User: The target is a hemerythrin domain-containing protein from Bacillales.

Target sequence: MVALHTALKLKRAGKEESRLTIEEILADVKNFWVPEGQEHFREEEEILLPAFAEFAEIDRPEITEMLLEHVKIRSLIHSVLSDTEAPLPTMHELGKLLETHVRKEERVIFPMIEKALPEERLKKLEPYFH

Starting binder: MKSLRKKLDKLKDKVENGFLKNLYKAAEELLDELEEAGDEDDDKRFKSYLKVVKVFIKKLEEEIEEQ

The two are predicted to dock like this:
Amino acid sequence: MVALHTALKLKRAGKEESRLTIEEILADVKNFWVPEGQEHFREEEEILLPAFAEFAEIDRPEITEMLLEHVKIRSLIHSVLSDTEAPLPTMHELGKLLETHVRKEERVIFPMIEKALPEERLKKLEPYFH
Amino acid sequence: MKSLRKKLDKLKDKVENGFLKNLYKAAEELLDELEEAGDEDDDKRFKSYLKVVKVFIKKLEEEIEEQ
């Protein structure tokens, strides 16, 4: 899981157990985020959640927290990639949040959506689950 | 759209910390994206996305009240 591996590297940044430099970890963040991560977040916001909203109430803590996490993750990634002189605290915060977010999606959000949608719709949306 | 922007404008001076300022900026960006979706010929997607944006702005209001 690329996102969870990236989160682990961020949590270990600057610590003895890290075999990677800060620069190498930030390069991995960029390689995770720019070609795939951004698109994944947009797909969830623009395709997956609107489809869920057709069949379920979306004003609920699990959904609102997910959306806030998207904003925070985008902000933290922008911060660490924007020539920040002391990135370690932000890298650690990003790593913790990214891990929590991905696990919540896999364990809570996606199962919730899968239960709510008809099988025909789930088949069409299958590429957007992961 | 104009009513959501009016609501958001009222919140601008109430955001007091950096996190809330980032949420406010994100709400503006989401509203801009919703406007672009409305220019497309897909009323169903627009209506569903509008629900998502409304929920986000409501959550922003709640976070401001808790600051």
């Amino acid at each position: 899981m690329v996102a969870l591996h990236t989160a682990l590297k961020l949590k270990r940044a600057g610590k003895e157990e890290s075999r990677l430099t800060i620069e190498e970890i930030l390069a991995d963040v960029k390689n995770f985020w720019v070609p795939e991560g951004q698109e994944h977040f947009r797909e969830e916001e623009e395709i997956l959640l609107p489809a869920f909203a057709e069949f379920a109430e979306i004003d609920r803590p699990e959904i609102t927290e997910m959306l806030l996490e998207h904003v925070k993750i985008r902000s933290l990634i922008h911060s660490v990639l924007s020539d920040t002189e002391a990135p370690l605290p932000t890298m650690h915060e990003l790593g913790k949040l990214l891990e929590t977010h991905v696990r919540k999606e896999e364990r809570v959000i996606f199962p919730m959506i899968e239960k709510a949608l008809p099988e025909e719709r789930l088949k069409k949306l299958e590429p957007y689950f992961h | 759209m104009k009513s959501l922007r009016k609501k958001l404008d009222k919140l601008k001076d109430k955001v007091e910390n950096g996190f809330l300022k980032n949420l406010y900026k994100a709400a503006e960006e989401l509203l801009d994206e919703l406007e672009e979706a409305g220019d497309e010929d897909d009323d169903k997607r627009f209506k569903s996305y509008l629900k998502v944006v409304k929920v986000f702005i409501k959550k922003l209001e709640e976070e401001i009240e808790e600051q």

Reply: Every structure and outcome here reflects a computed prediction of the interface, not a laboratory measurement.

User: What does Y49->F/F56->I do to the binder?

Reply: On binder helix 3, Y49 rests against target E46 and P50, and F56 against target L67 and V71. The pair is predicted to weaken binding greatly. No reliable pose emerges, so contacts cannot show whether the missing hydroxyl or the smaller side chain at 56 is responsible.

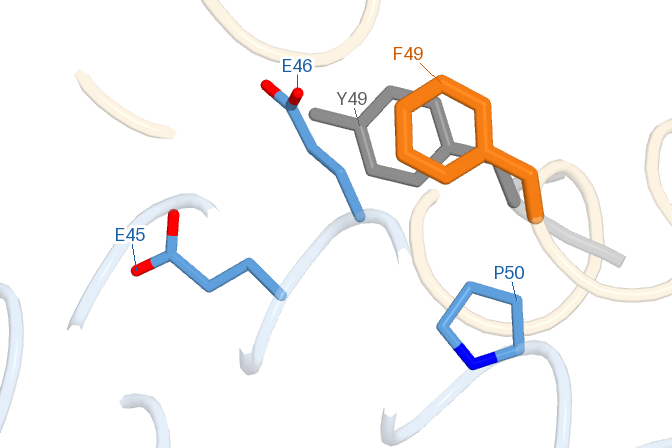
Y49->F near target E45, E46 and P50, with the old side chain gray, the new one orange and target residues blue. Dashes in these pictures mark polar contacts in a single prediction; some don't hold up in repeat predictions, and the text doesn't count them.

User: And F56->Q/K59->F?

Reply: Binder F56 covers target L67 and V71, while K59, a turn along, lies against target T64 and L68. Predicted affinity decreases sharply, and the binder has no dependable placement. Polar glutamine may suit that hydrophobic patch poorly, though neither mutation is isolated.

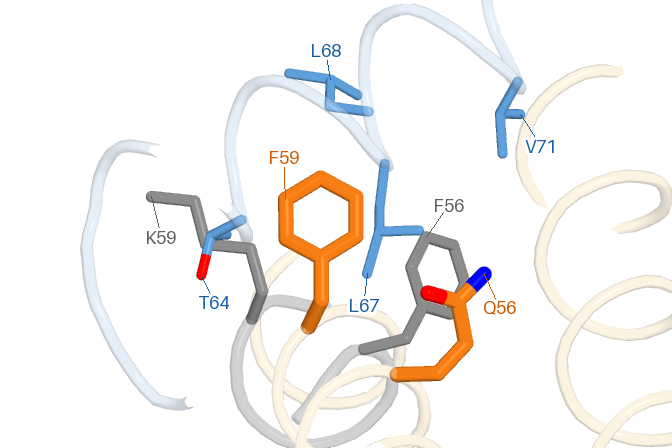
F56->Q/K59->F beside target T64, L67, L68 and V71.

User: What about E16->A/R45->M?

Reply: The binder's loop residue E16 has no lasting target contact, and R45 on helix 3 grazes target E46. This variant is predicted to improve binding and becomes the running best. A16 stays clear, while M45 brushes target E46 and P50. Methionine may suit the nonpolar proline ring, but such light contacts explain little.

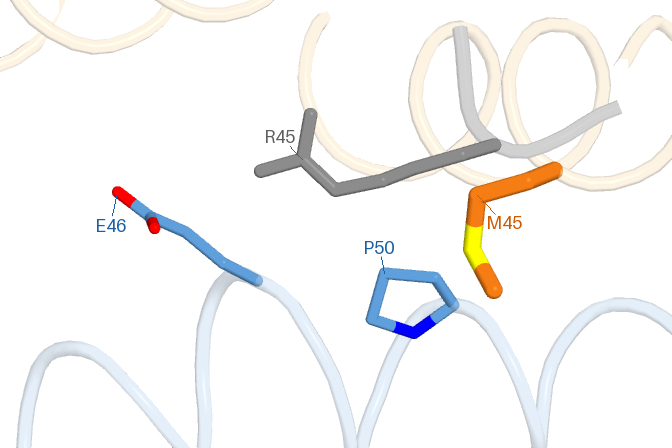
R45->M with target E46 and P50.

User: How does E33->D/K51->M fare?

Reply: E33, on binder helix 2, sits near the similarly charged target E46. Binder K51 touches target A53 and hydrogen-bonds to its backbone. The variant is expected to be a much weaker binder. Its pose is uncertain, but methionine's side chain cannot donate that hydrogen bond, which may contribute.

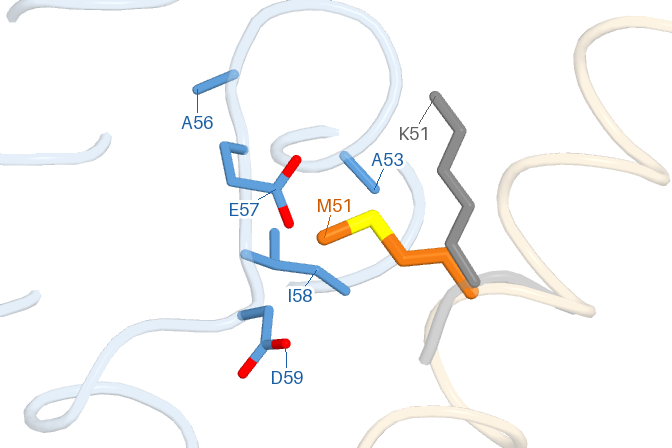
K51->M, laid onto the earlier pose, near target A53, I58 and D59.

User: What happens with S48->G/K58->R?

Reply: On binder helix 3, S48 touches target P50 and hydrogen-bonds to its backbone, while K58 forms a salt bridge with target D59. Predicted affinity increases greatly, making this the running best. G48 only skims target P50 and A53, and R58 keeps the bridge while also resting against D59. Glycine may allow a closer approach, or arginine's broad charged group may hold the aspartate better.

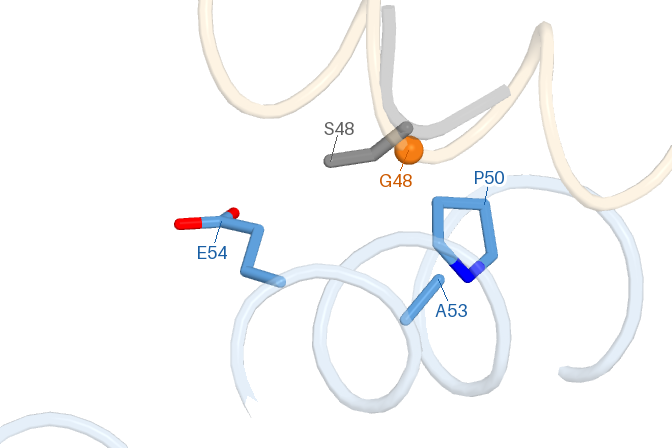
S48->G beside target P50, A53 and E54.

User: And K44->P/Y49->F/V55->I?

Reply: Along binder helix 3, K44 meets target E54, Y49 meets target E46 and P50, and V55 meets target I58 and D59. The combination is predicted to strengthen binding and is carried forward as the running best. All three positions keep their partners, and I55 also reaches target T64 and L67. Binder F19 gains target V71 and binder L30 gains target E45 and E46, while binder K51 loses target A53 and binder V52 loses target I58. Isoleucine's extra carbon plausibly fills spare room, although the credit cannot be divided.

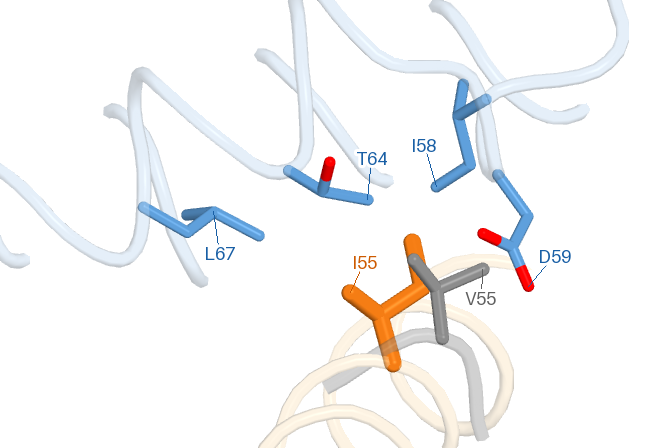
V55->I among target I58, D59, T64 and L67.

User: What does P44->I/V52->M do?

Reply: Binder P44 touches target E54, and V52, midway along helix 3, nestles against target L49 and P50. These mutations are predicted to impair binding severely, leaving no trustworthy pose. Methionine may be too long for valine's space, or proline may help shape the beginning of the helix.

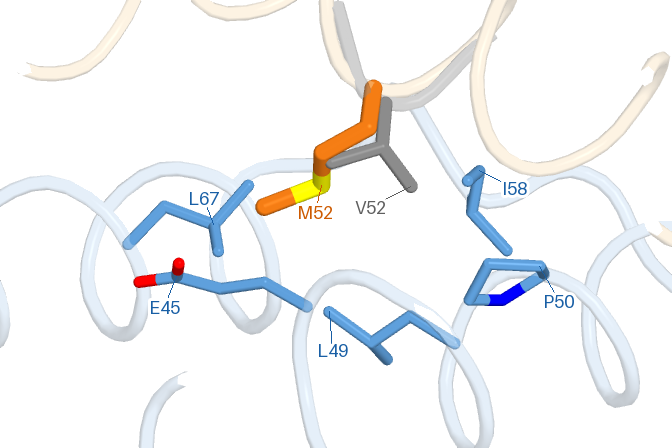
V52->M, laid onto the earlier pose, near target L49, P50, I58 and L67.

User: What about R5->K/K51->A/L60->W?

Reply: Binder K51 now leans on target I58, while R5 on helix 1 and L60 on helix 3 have no regular target partner. Predicted affinity decreases steeply, and no clear pose forms. Alanine may give up useful packing, and bulky tryptophan could disturb the binder's own fold.

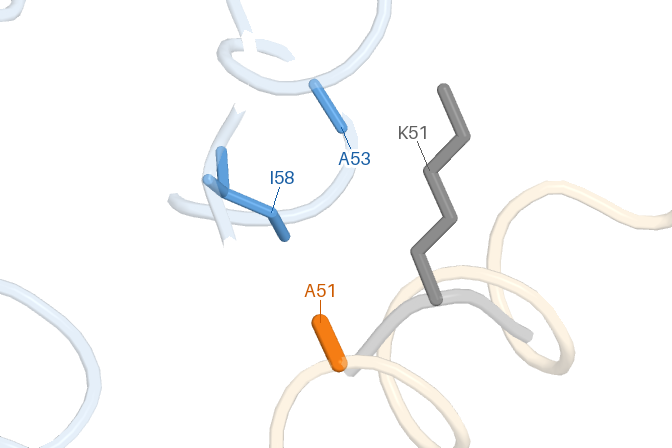
K51->A, laid onto the earlier pose, with target A53 and I58.

User: How does E33->D/R58->Q compare?

Reply: Binder E33 forms a salt bridge with target R42 and lies against target E46, while binder R58 pairs with target D59. The variant is expected to be a weaker binder than the running best. Both bridges disappear: the shorter D33 remains beside negative E46, and neutral Q58 hardly reaches D59. Lost charge pairing is a likely cause, though some packing elsewhere also goes.

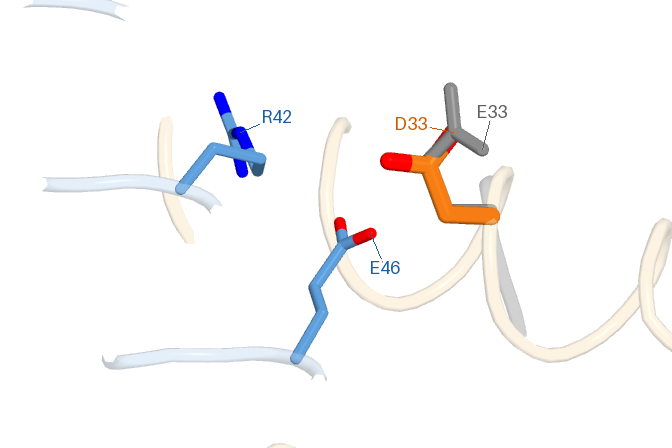
E33->D with target R42 and E46.

User: And E33->M/K59->E?

Reply: Binder E33 pairs with target R42 next to E46, and binder K59 lies along target T64 and L68. This is predicted to weaken binding greatly. M33 still touches E46 but has no salt bridge, and E59 only grazes its partners. Removing the repulsion at 33 apparently cannot offset those losses, and a new carboxylate may be unwelcome on this largely acidic face.

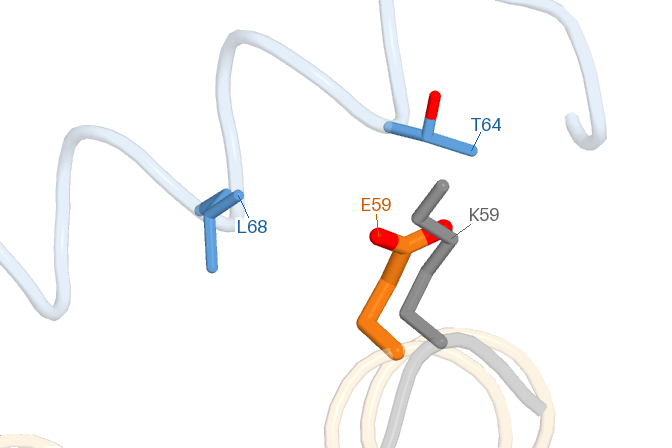
K59->E beside target T64 and L68.

User: What happens with R5->K/K12->Q/N17->K?

Reply: Binder R5 and K12 on helix 1, and N17 in the following loop, make no consistent target contact. Predicted affinity decreases. The replacements stay clear too, yet binder N22 loses its hydrogen bond to target S75, and binder L23 and L30 lose target L68 and E45, respectively. Helix 3 gains some packing. The effect is presumably indirect, through the seating of helix 2.

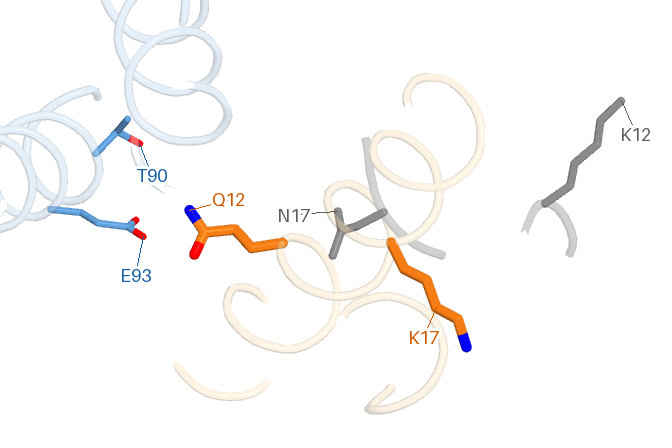
K12->Q/N17->K with target T90 and E93, the old binder laid onto the new pose.

User: What about R5->K/K12->Q/F19->Y?

Reply: Of these binder residues, only F19 on helix 2 steadily touches the target, at V71 and K72. The set is predicted to impair binding. The binder shifts, with K5 forming a salt bridge to target E46 and Q12 a hydrogen bond to target R74. Y19 comes away, however, and the same helix 2 contacts vanish. The added hydroxyl may fit poorly where phenylalanine sits.

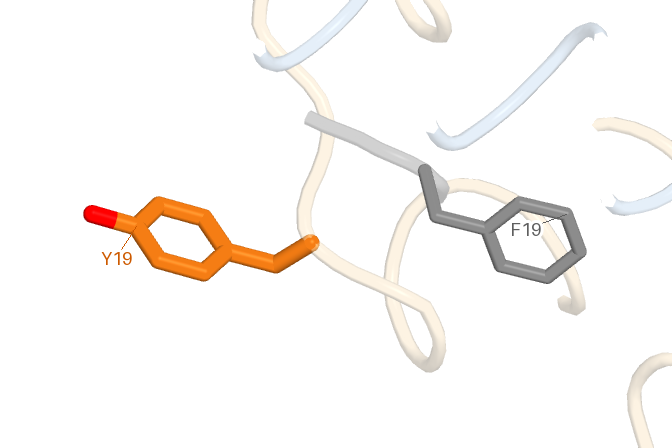
F19->Y, with the old binder laid onto the new pose.

User: How does K51->F/K59->I fare?

Reply: Binder K51 contacts target I58, and binder K59 contacts target T64 and L68. A much weaker binder is expected. F51 adds target D59, while I59 keeps only L68. On helix 2, N22 trades target S75 for H78, F19 trades target V71 for S75, and L23 leaves target L68. These stiffer hydrophobic side chains may seat the binder less well than flexible lysines.

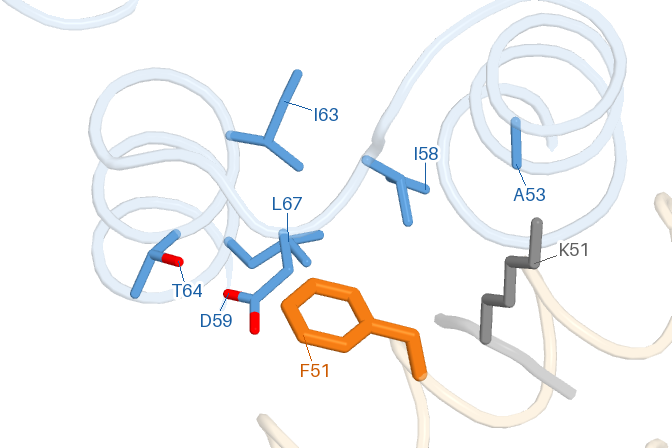
K51->F near target A53, I58 and D59.

User: And R5->K/K47->I/K51->A?

Reply: Binder R5 and K47, the latter on helix 3, lack stable target contacts, while K51 rests on target I58. Predicted affinity decreases sharply. K5 and I47 remain uninvolved, A51 scarcely reaches I58, and binder E33 loses its bridge to target R42. Shortening residue 51 may loosen the fit, though it is not changed alone.

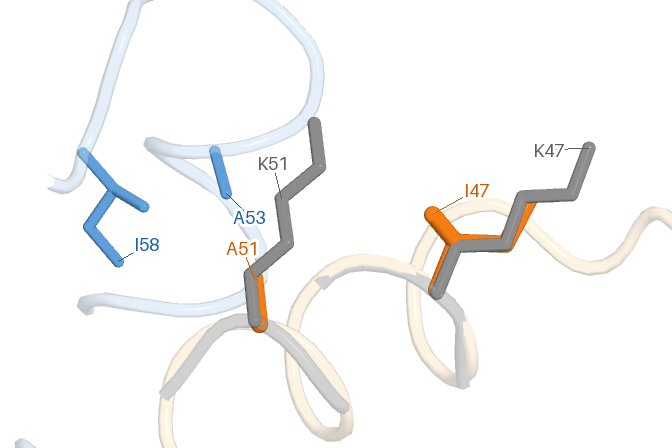
K47->I/K51->A with target A53 and I58.

User: What does N22->Y/F49->M/I55->F do?

Reply: Binder N22 hydrogen-bonds to target S75, F49 covers target E46 and P50, and I55 sits among target I58, D59, T64 and L67. The variant is predicted to weaken binding substantially. Y22 lies against target R74, S75 and H78 without the hydrogen bond, M49 keeps its partners, and F55 adds target I63. Among other rearrangements, binder K59 loses target L68. The larger rings touch more residues but may fit less snugly.

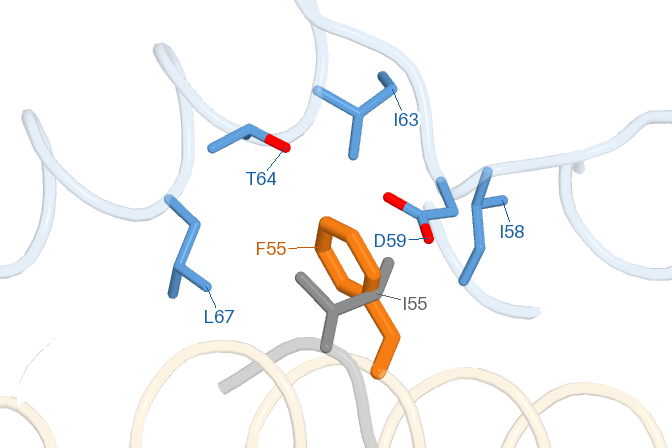
I55->F among target I58, D59, I63, T64 and L67.

User: What about M45->E/F56->L/E66->S?

Reply: On helix 3 of the running best, M45 lies across target I47, P50 and A51, F56 meets target L67, and E66 has no steady partner. These changes are predicted to impair binding severely. E45 gives up that packing and sits near negative target E54, L56 only brushes target L67 and V71, and binder I55 loses L67. Charge repulsion and reduced hydrophobic contact probably both contribute.

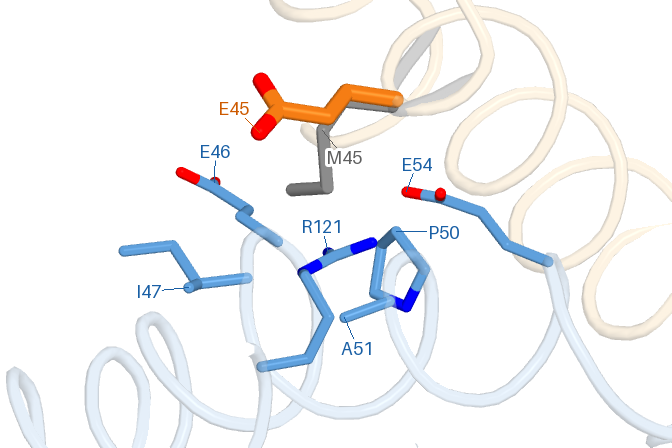
M45->E near target I47, P50, A51 and E54.

User: How does F19->Y/F46->Y compare?

Reply: Binder F19 rests on target V71 and K72, while F46 on helix 3 has no lasting target contact. This is expected to be a far weaker binder. The pose moves, neither tyrosine holds the target, and binder N22, L23 and L30 again lose contacts. Both variants containing Y19 behave this way, which suggests its hydroxyl is disruptive without isolating it.

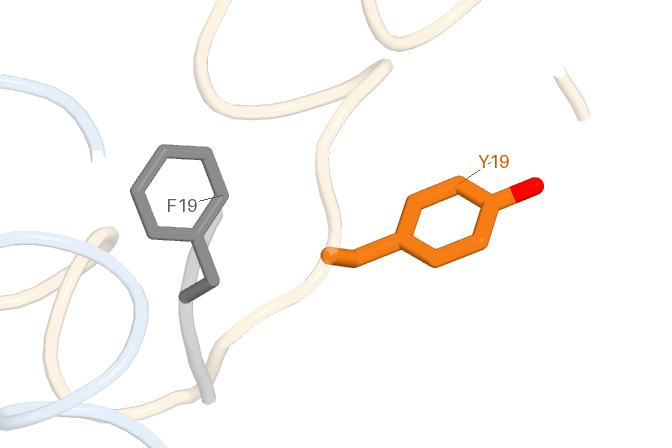
F19->Y, with the old binder superimposed on the new pose.

User: And R5->K/K51->A?

Reply: Binder R5 has no regular target partner, and K51 touches target I58. Predicted affinity decreases greatly. A51 still meets I58, but the bridge from binder E33 to target R42 breaks again. The pair thus carries a large penalty without K47->I or L60->W. Alanine is the likelier cause because it lies at the interface, though its own contacts do not explain the loss.

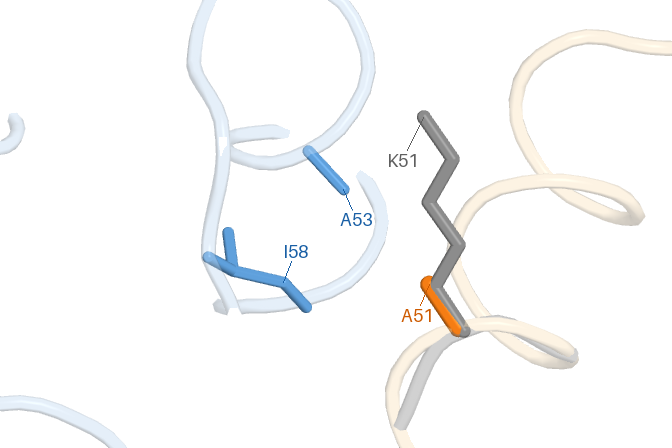
K51->A beside target A53 and I58.

User: What happens with K12->Q/N17->K?

Reply: Neither binder residue steadily touches the target. The pair is predicted to weaken binding greatly. Q12 and K17 also stay clear, but binder N22, L23 and L30 lose target S75, L68 and E45, respectively, while binder K51 and V52 gain contacts. The loss is milder with R5->K included, so that mutation may soften it here, for reasons the contacts do not reveal.

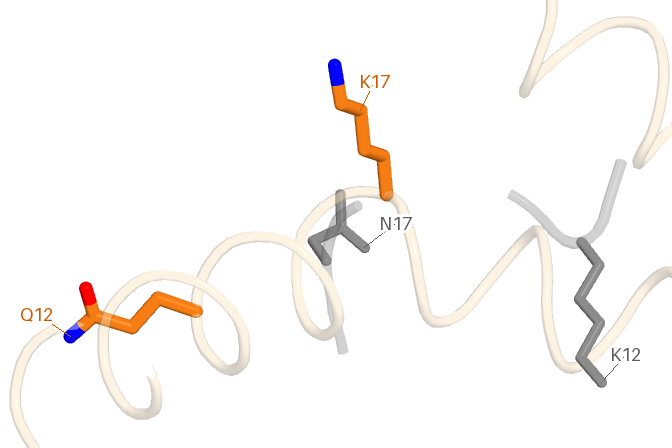
K12->Q/N17->K, with the old binder laid onto the new pose.

User: Which design is best overall, and what does this target want from a binder?

Reply: The best carries E16->A/K44->P/R45->M/S48->G/Y49->F/V55->I/K58->R. It has a confidently modelled interface and is expected to be a much stronger binder than the start.

Final sequence: MKSLRKKLDKLKDKVANGFLKNLYKAAEELLDELEEAGDEDDDPMFKGFLKVVKIFIRKLEEEIEEQ

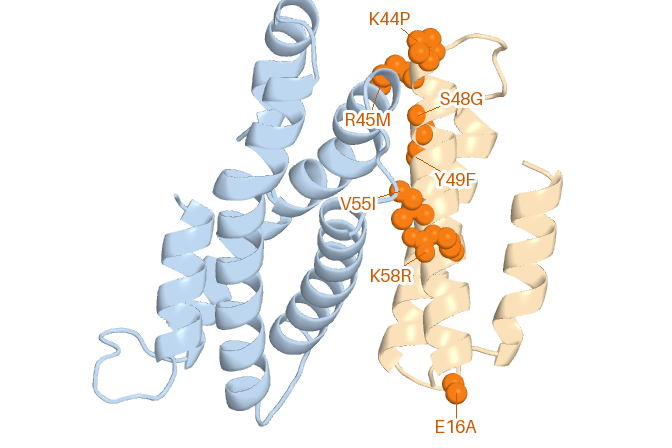
The final complex, with the target pale blue, the binder pale orange and side chains that differ from the start as orange spheres.

The predictions favor a closely fitted hydrophobic face on binder helix 3. M45, F49 and V52 surround target P50, with tiny G48 nearby and P44 against target E54. Binder I55 reaches from target I58 to L67, where binder F56 joins it. Long, positive side chains complete this helix: K51 on target I58, R58 paired with target D59, and K59 along target T64 and L68.

On binder helix 2, they favor nonpolar F19 and L23 around target V71, L30 against target E45 and E46, a hydrogen bond from N22 to target S75, and a glutamate at 33 long enough to reach target R42.

They disfavor variants that break the salt bridges, replace the binder's lysines at 51 or 59, put acids at 45 or 59, shrink F56, enlarge V52, or introduce tyrosine at 19 or rings at 22 and 55. These mutations all come in combinations, so each individual preference is an inference. The predictions also favor keeping binder K12 and N17, which seem to influence how helix 2 sits without steadily touching the target themselves.